The target is a DUF4258 domain-containing protein from Caldilineaceae.

Target sequence: MTVKFTLHASRRMVQRRVSEQVVLDTIDSPDDIVIGEMGESIAIRRHLRDEIRVVYEENPDGVYVVFTVIRTRISEQGDD

Starting nanobody, numbered sequentially along the chain: QVQLVESGGGLVRTGGSLRLSCAASGSIASIGKVKWYRQAPGLQREWIATIQYTGTTSYASSVEGRFTGSRENEETVYLYLNNLEPEDTAVYYCEVLDFGEAERYWGQGTQVTVSS

Computed backbone of the complex, before any changes:
Amino acid sequence: MTVKFTLHASRRMVQRRVSEQVVLDTIDSPDDIVIGEMGESIAIRRHLRDEIRVVYEENPDGVYVVFTVIRTRISEQGDD
Amino acid sequence: QVQLVESGGGLVRTGGSLRLSCAASGSIASIGKVKWYRQAPGLQREWIATIQYTGTTSYASSVEGRFTGSRENEETVYLYLNNLEPEDTAVYYCEVLDFGEAERYWGQGTQVTVSS
Repeated sequence: MTVKFTLHASRRMVQRRVSEQVVLDTIDSPDDIVIGEMGESIAIRRHLRDEIRVVYEENPDGVYVVFTVIRTRISEQGDD
Repeated sequence: QVQLVESGGGLVRTGGSLRLSCAASGSIASIGKVKWYRQAPGLQREWIATIQYTGTTSYASSVEGRFTGSRENEETVYLYLNNLEPEDTAVYYCEVLDFGEAERYWGQGTQVTVSS
């Protein structure tokens, strides 16, 4: 699996403490994949006590481009 | 915040060529797709081209073979209009789909007029 990160995605990974390996795991073995309103692919995976969302697109040549990552603490009420 | 500026329109004779540009200024590169549309007077807006982040392109059958889209860099996309015909007269718009922020933006449009 070859993965490229936009500048925005790289910045979010640092800010939200999401490693490249966590991104790869999320794309490779997601708990769910949804398609956003703009047609973007969103891989979703639980990691520790957090939900990881990776917004990506696969190119025809088999390269994945990651546009952003989202990390949300899983809680019984009030996800922030 | 993303601001879009379309440019490159103008008056051209049948058989001529133009290069349109769509530039996102002040932005961070999370643009997943750029779509081009056109709207001729009295008609509905028509999709004509999509340019993906990696430069992969697709076209409406009405313009395939004559129009070519390309991604110059993370901020600028071009649409080359070749072998223009009077029926290509329209306002041309770009739509930017920002996958990083889950937002979409429209430009104000650029006029293309093809004279016989």

All structures and binding effects here are model predictions, so experiments could tell a different story.

Round 1 makes p.Asp98Asn and p.Gly100Asp in the nanobody's CDR3. Asp98 only grazes target Met38, and Gly100 lies lightly against target His8, Phe67 and Thr68. The variant is far inferior to the starting baseline by the score, and the model cannot place it reliably. A carboxylate may be unwelcome beside Phe67, but either mutation could be responsible.

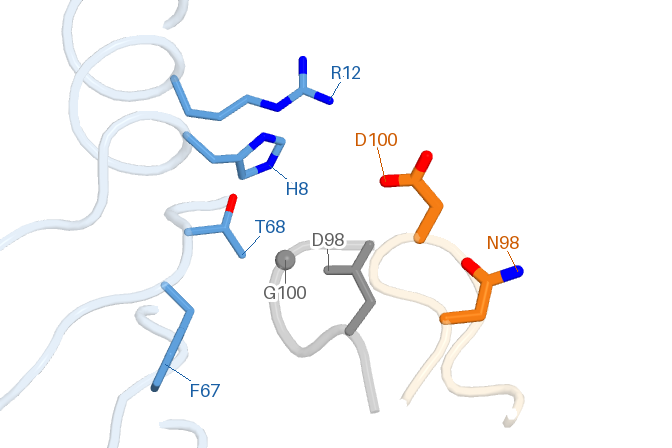
Mutations p.Gly100Asp and p.Asp98Asn overlaid on the baseline pose, with old side chains gray, new ones orange and target His8, Arg12, Phe67 and Thr68 blue. The close-ups each come from a single predicted structure, whose polar contacts are dashed; only those that persist from model to model count as bonds in the text.

Round 2 pairs p.Asp98Tyr with p.Phe99Gly. While Asp98 is peripheral, Phe99 rests against target Met38, Glu40 and Phe67. By the score, this is far inferior, again with no dependable binding mode. Removing a well-seated aromatic ring is the likelier cause, though Tyr98 is not tested alone.

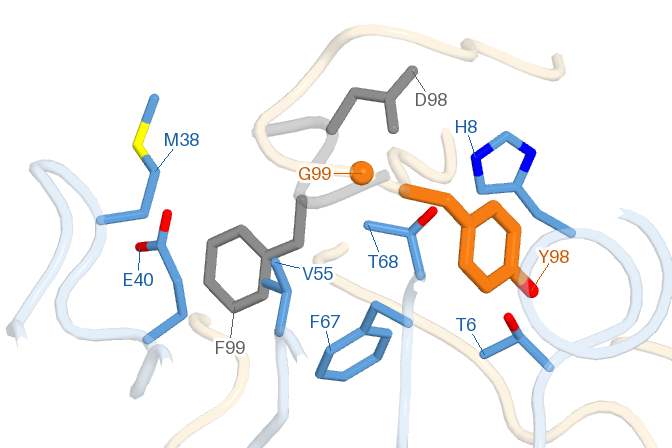
Mutations p.Phe99Gly and p.Asp98Tyr near target Met38, Glu40 and Phe67.

Round 3 combines p.Gln52Ser in CDR2 with p.Leu97Pro in CDR3. Gln52 just reaches target Glu57, and Leu97 leans on target Met38. The result is far inferior by the score, and its placement is uncertain. Proline removes a backbone NH and restricts the chain, which could distort the base of CDR3.

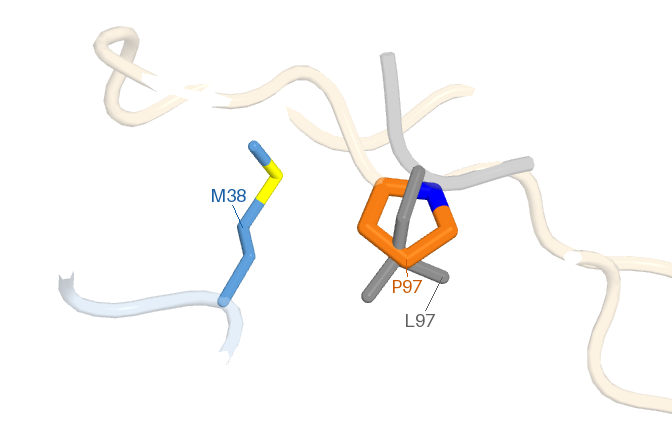
Mutation p.Leu97Pro overlaid on the baseline pose beside target Met38.

Round 4 tries p.Gln52Tyr and p.Gly100Ala, at positions that only skim the target: Gln52 at Glu57, and Gly100 at His8, Phe67 and Thr68. The pair is far superior by the score and becomes the baseline. Tyr52 lies against Glu57 and Pro60, while Ala100 turns glycine's loose contacts into real packing. Binder Lys33 also gains a salt bridge to Glu57, and binder Tyr53 and Thr54 gain backbone hydrogen bonds with target Asn59. Filling both gaps probably seats the loops better, although the credit cannot be divided.

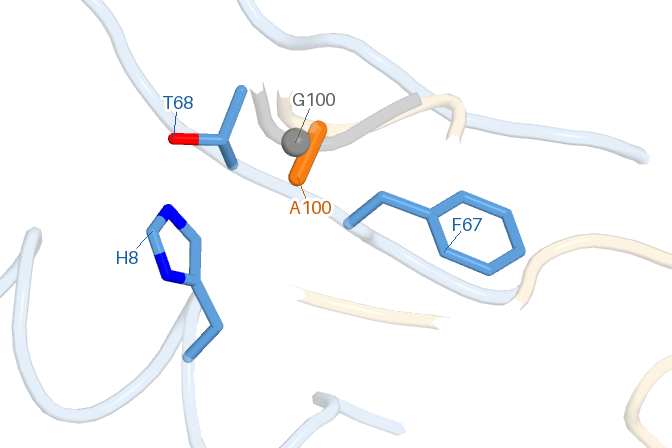
Mutation p.Gly100Ala beside target His8, Phe67 and Thr68.

Round 5 brings p.Thr56Ser and p.Leu97Ile, where Thr56 contacts target Pro60 and Leu97 contacts target Met38. The variant is about level by the score, so the baseline stays. Both contacts survive, and Ser56 adds a hydrogen bond to target Asp61 without an evident net benefit. These positions seem to tolerate close relatives.

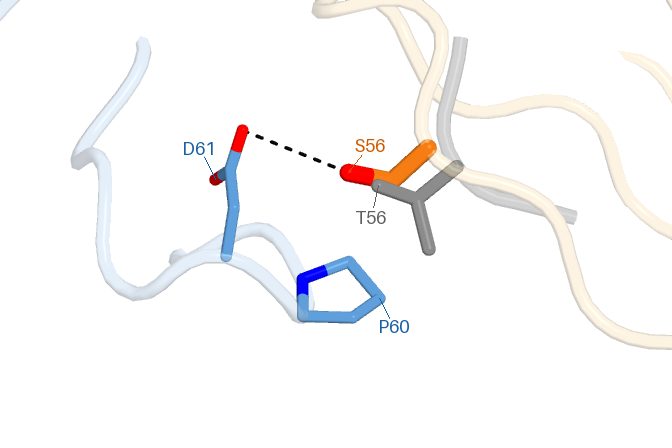
Mutation p.Thr56Ser beside target Pro60 and Asp61.

Round 6 introduces p.Glu101Tyr and p.Glu103Gln in CDR3. Glu101 forms a salt bridge with target Arg12, and Glu103 hardly meets target Met38. This design is superior by the score, and both mutations carry forward. Tyr101 gives up the salt bridge and settles against target His8, while Gln103 remains marginal. Ring packing may be worth more than that ion pair, or shedding negative charge may suit a target surface rich in glutamates.

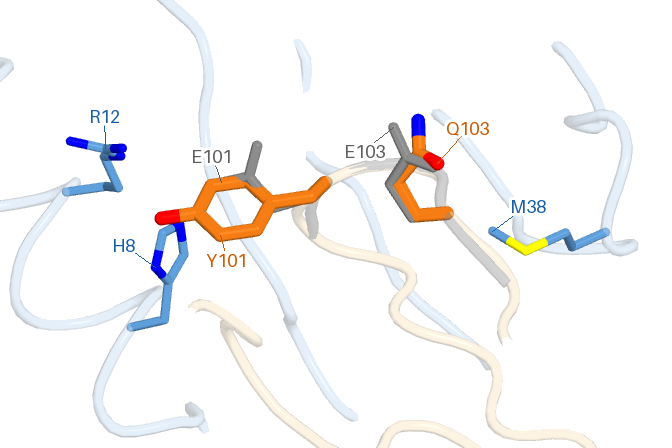
Mutations p.Glu101Tyr and p.Glu103Gln with target His8, Arg12 and Met38.

Round 7 tests p.Leu97Pro with p.Phe99Leu. Leu97 sits on target Met38, and Phe99 now spans target Met38, Glu40, Glu57 and Phe67. By the score, the variant is far inferior. Both replacements keep those partners, and new hydrogen bonds join binder Ser30 to target Thr6 and binder Tyr101 to target Arg12, but binder Tyr52 loses its packing with Glu57. The contacts explain little of so large a drop; proline strain or leucine's smaller surface could contribute.

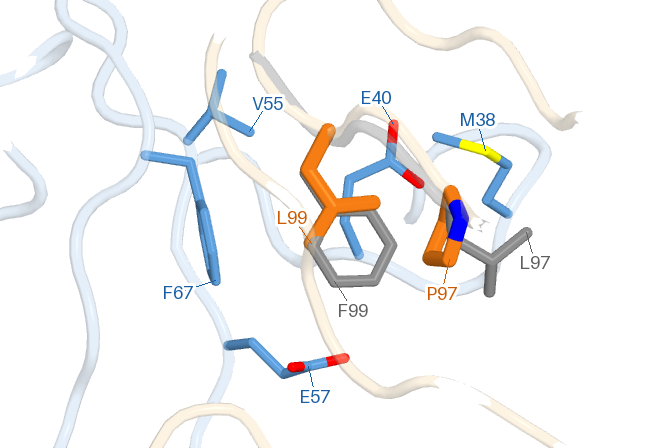
Mutations p.Phe99Leu and p.Leu97Pro near target Met38, Glu40, Glu57 and Phe67.

Round 8 makes p.Tyr52Glu and p.Gln103Trp. Tyr52 covers target Glu57, Asn59 and Pro60, whereas Gln103 brushes target Met38. The combination proves far inferior by the score. Glu52 keeps Pro60 but puts a negative charge near Glu57. Binder Tyr53 and Thr54 lose their backbone hydrogen bonds with Asn59, and binder Thr56 leaves Pro60. Since Trp103 remains peripheral, repulsion and the missing ring at 52 are the likelier causes.

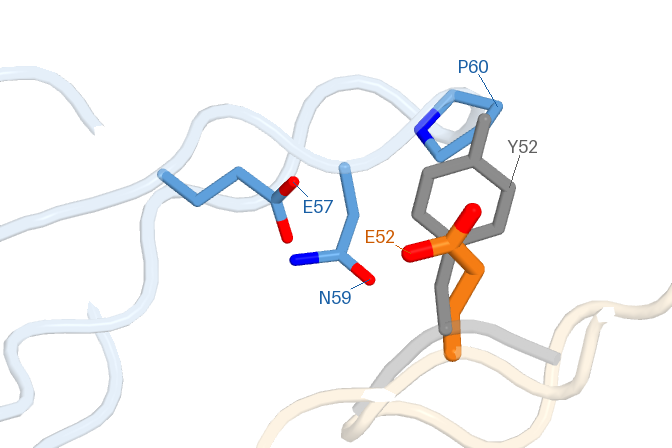
Mutation p.Tyr52Glu beside target Glu57, Asn59 and Pro60.

Round 9 is p.Phe99Trp alone, enlarging the ring that contacts target Met38, Glu40, Glu57 and Phe67. It is far inferior by the score. Trp99 keeps the other partners but loses Met38, and neighboring Ala100 comes away from target Phe67 and Thr68. The indole appears too large to fit without shifting the loop.

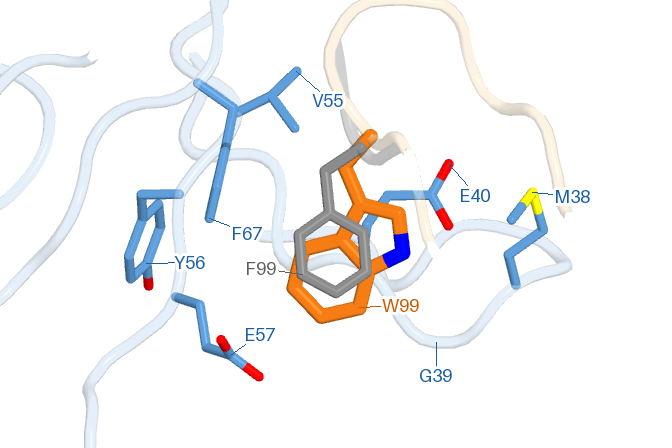
Mutation p.Phe99Trp among target Met38, Glu40, Glu57 and Phe67.

Round 10 combines p.Ala29Thr in CDR1 with p.Ala102Trp in CDR3. Ala29 nestles against target His8, and Ala102 makes glancing contact with target Met38. By the score, this is far inferior to the baseline. Trp102 reaches target Met38, Val55 and Ile70 and hydrogen-bonds to Glu40, yet Thr29 has no stable partner and binder Ala100 loses Phe67 and Thr68. The new contacts seemingly cannot replace the close fit of the two alanines at 29 and 100.

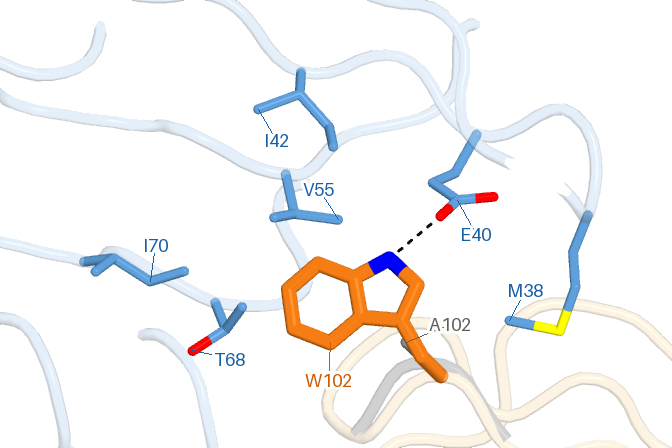
Mutation p.Ala102Trp with target Met38, Glu40, Val55 and Ile70.

Round 11 tries p.Tyr52Arg and p.Ala102Pro, replacing the ring on target Glu57, Asn59 and Pro60 and the alanine near target Met38. The variant is inferior by the score. Arg52 forms a salt bridge with Glu57 and keeps Pro60, while Pro102 only skims Met38 and Glu40. However, binder Tyr53 and Thr54 lose their hydrogen bonds with Asn59. Both charges tried at 52 coincide with disruption there, suggesting that tyrosine's shape helps position CDR2.

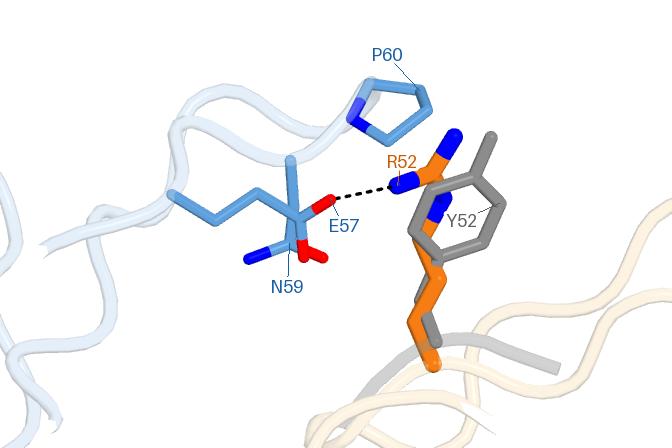
Mutation p.Tyr52Arg beside target Glu57, Asn59 and Pro60.

Round 12 pairs p.Gly32Leu in CDR1 with p.Arg104Ala in CDR3. Gly32 scarcely reaches target Phe67, and Arg104 lies along target Met38. The outcome is far inferior by the score. Leu32 meets Phe67 and binder Lys33 gains packing with target Glu57, but Ala104 nearly loses Met38. Binder Ala29 also leaves target His8, and binder Tyr53 loses Phe67 and its backbone bond with Asn59. Leucine may crowd its neighbors, though the missing arginine could matter too.

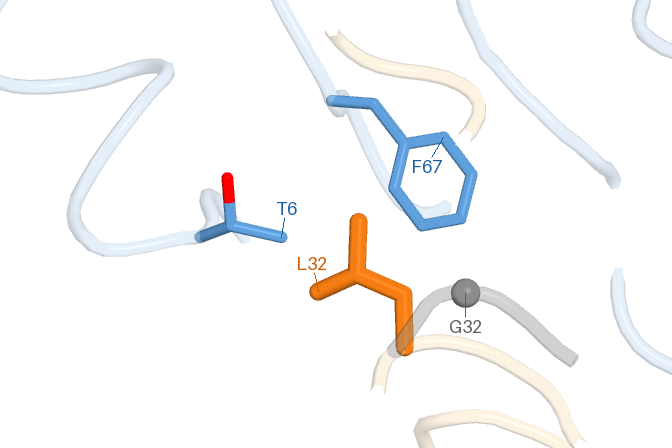
Mutation p.Gly32Leu near target Thr6 and Phe67.

Round 13 makes p.Tyr53Glu and p.Thr54Ser. Tyr53 covers target Thr6, Val65 and Phe67, with a backbone hydrogen bond to Asn59. Thr54 hydrogen-bonds to target Asn59 and Asp61 and touches Val63. By the score, the pair is far inferior. Glu53 gains a salt bridge with target Lys4 and keeps Val65 and Phe67, but loses Thr6 and the backbone bond. Ser54 retains only a hydrogen bond to Asn59. A carboxylate probably suits this largely nonpolar patch poorly, and serine lacks threonine's methyl for packing.

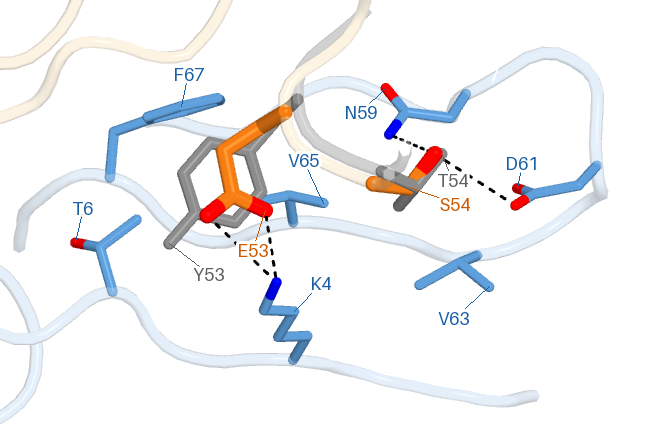
Mutations p.Tyr53Glu and p.Thr54Ser with target Lys4, Thr6, Asn59, Asp61, Val63, Val65 and Phe67.

Round 14 changes only the ring lying over target Thr6, Val65 and Phe67, with p.Tyr53Leu. This is inferior by the score. Leu53 touches just Val65, and the backbone bonds from binder positions 53 and 54 to target Asn59 disappear. Hydrophobicity alone seems insufficient to cover this patch.

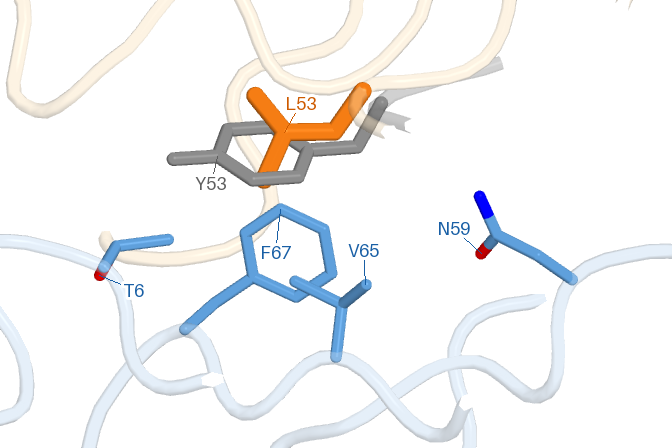
Mutation p.Tyr53Leu near target Thr6, Asn59, Val65 and Phe67.

Round 15 tests p.Tyr53Trp against the same target residues, Thr6, Val65 and Phe67. The two rings are roughly tied by the score, and the baseline keeps tyrosine. Trp53 holds all of that packing and extends to target Lys4, but lacks the backbone bond with Asn59. A broad aromatic face appears to be what counts.

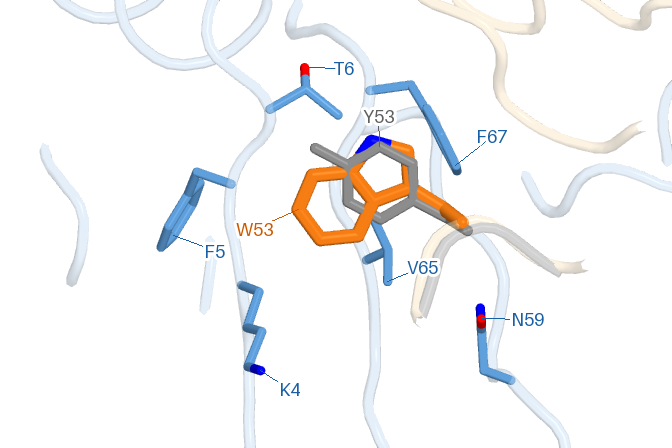
Mutation p.Tyr53Trp with target Lys4, Thr6, Asn59, Val65 and Phe67.

Round 16 is p.Gly32Ala, at the glycine just within reach of target Phe67. It is superior by the score and becomes the baseline. Ala32 now sits against Phe67, and this time the gain belongs to one mutation. A methyl probably fills the gap without the crowding suspected for leucine, and may also steady the backbone.

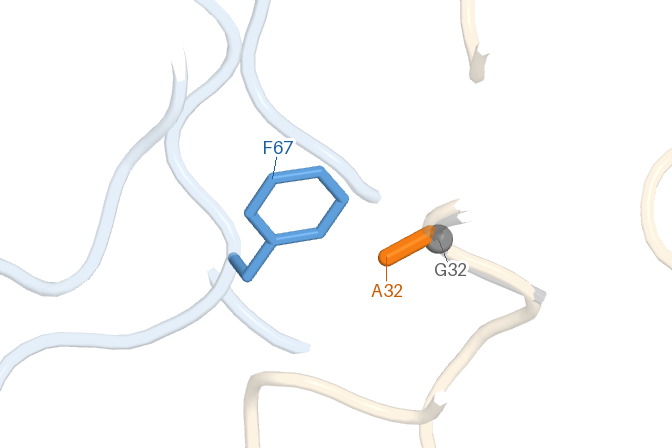
Mutation p.Gly32Ala beside target Phe67.

Round 17 introduces p.Ser30Ile and p.Thr54Ile. Ser30 rests on target Thr6, while Thr54 hydrogen-bonds to target Asn59 and Asp61 and contacts Val63. The variant comes out far inferior by the score. Ile30 spreads across target Thr6, His8 and Phe67, but Ile54 keeps only packing with Asn59 and Val63. Binder Ala29 loses His8, Ala100 loses Phe67, and Tyr53 loses its backbone bond. The missing hydroxyl at 54 and extra bulk at 30 are both plausible causes.

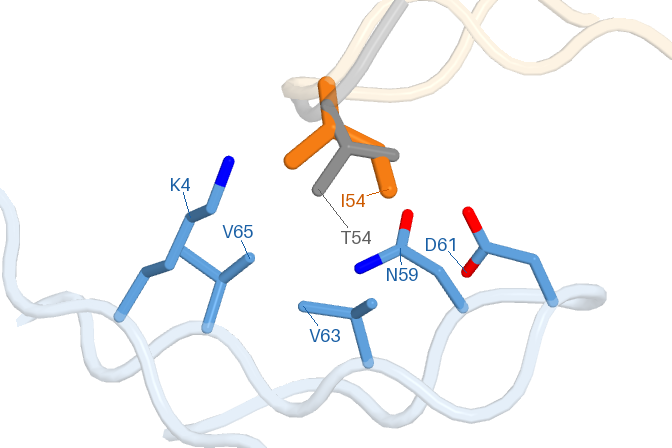
Mutation p.Thr54Ile near target Asn59, Asp61 and Val63.

Round 18 combines p.Phe99Lys and p.Ala100Ser. Phe99 contacts target Met38, Glu40, Glu57 and Phe67, and Ala100 fits against target His8, Phe67 and Thr68. By the score, this is far inferior, and the model finds no reliable placement. Despite the nearby glutamates, polar side chains probably cannot replace the nonpolar packing here.

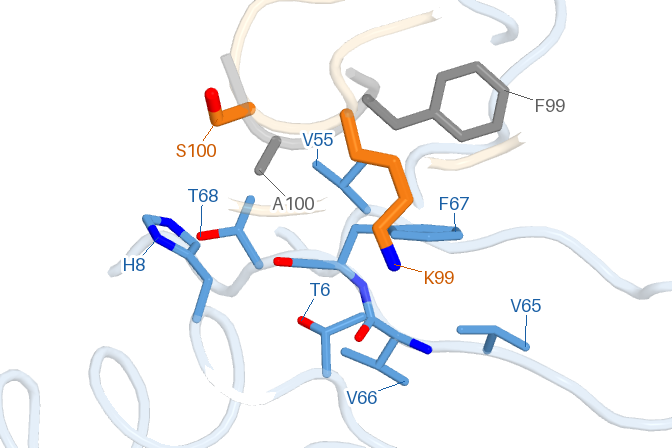
Mutations p.Phe99Lys and p.Ala100Ser overlaid on the baseline pose near target His8, Phe67 and Thr68.

The best design overall is the round 16 baseline, carrying p.Gly32Ala, p.Gln52Tyr, p.Gly100Ala, p.Glu101Tyr and p.Glu103Gln. It is far superior to the start by the score, with a confidently predicted interface.

Final sequence: QVQLVESGGGLVRTGGSLRLSCAASGSIASIAKVKWYRQAPGLQREWIATIYYTGTTSYASSVEGRFTGSRENEETVYLYLNNLEPEDTAVYYCEVLDFAYAQRYWGQGTQVTVSS

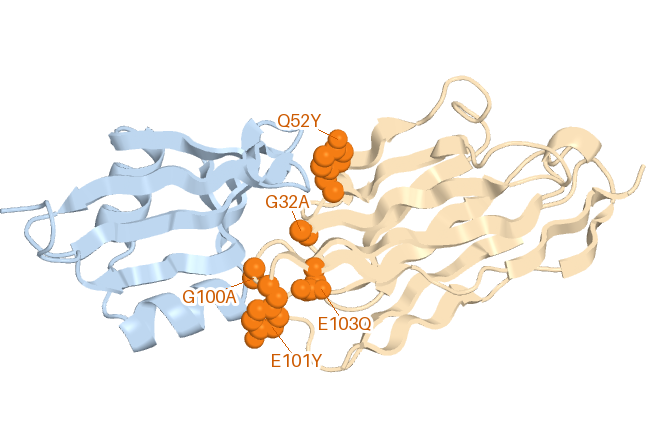
The final complex, with the target pale blue, the binder pale orange and side chains that differ from the start as orange spheres.

For this target, the predictions favor a close fit around its Phe67, using aromatic rings and small methyl groups. On the binder, that means phenylalanine at 99, tyrosine or tryptophan at 53, and alanine at 32 and 100. In CDR2, they favor Tyr52 over the target's Glu57, Asn59 and Pro60, and Thr54 hydrogen-bonding to Asn59 and Asp61, with binder Lys33 pairing with Glu57. At the edges, the favored design has Ala29 and Tyr101 against target His8, and Leu97 and Arg104 against target Met38.

The predictions argue against tryptophan at binder position 99 and leucine at 53. With less certainty, because these mutations come in pairs, they also disfavor proline at 97, charges at 52, 53, 99 or 100, and bulky residues at 30, 32 or 102. New salt bridges and extra contacts tend not to help predicted binding when they come at the expense of the packing on Phe67 or the hydrogen bonds with Asn59.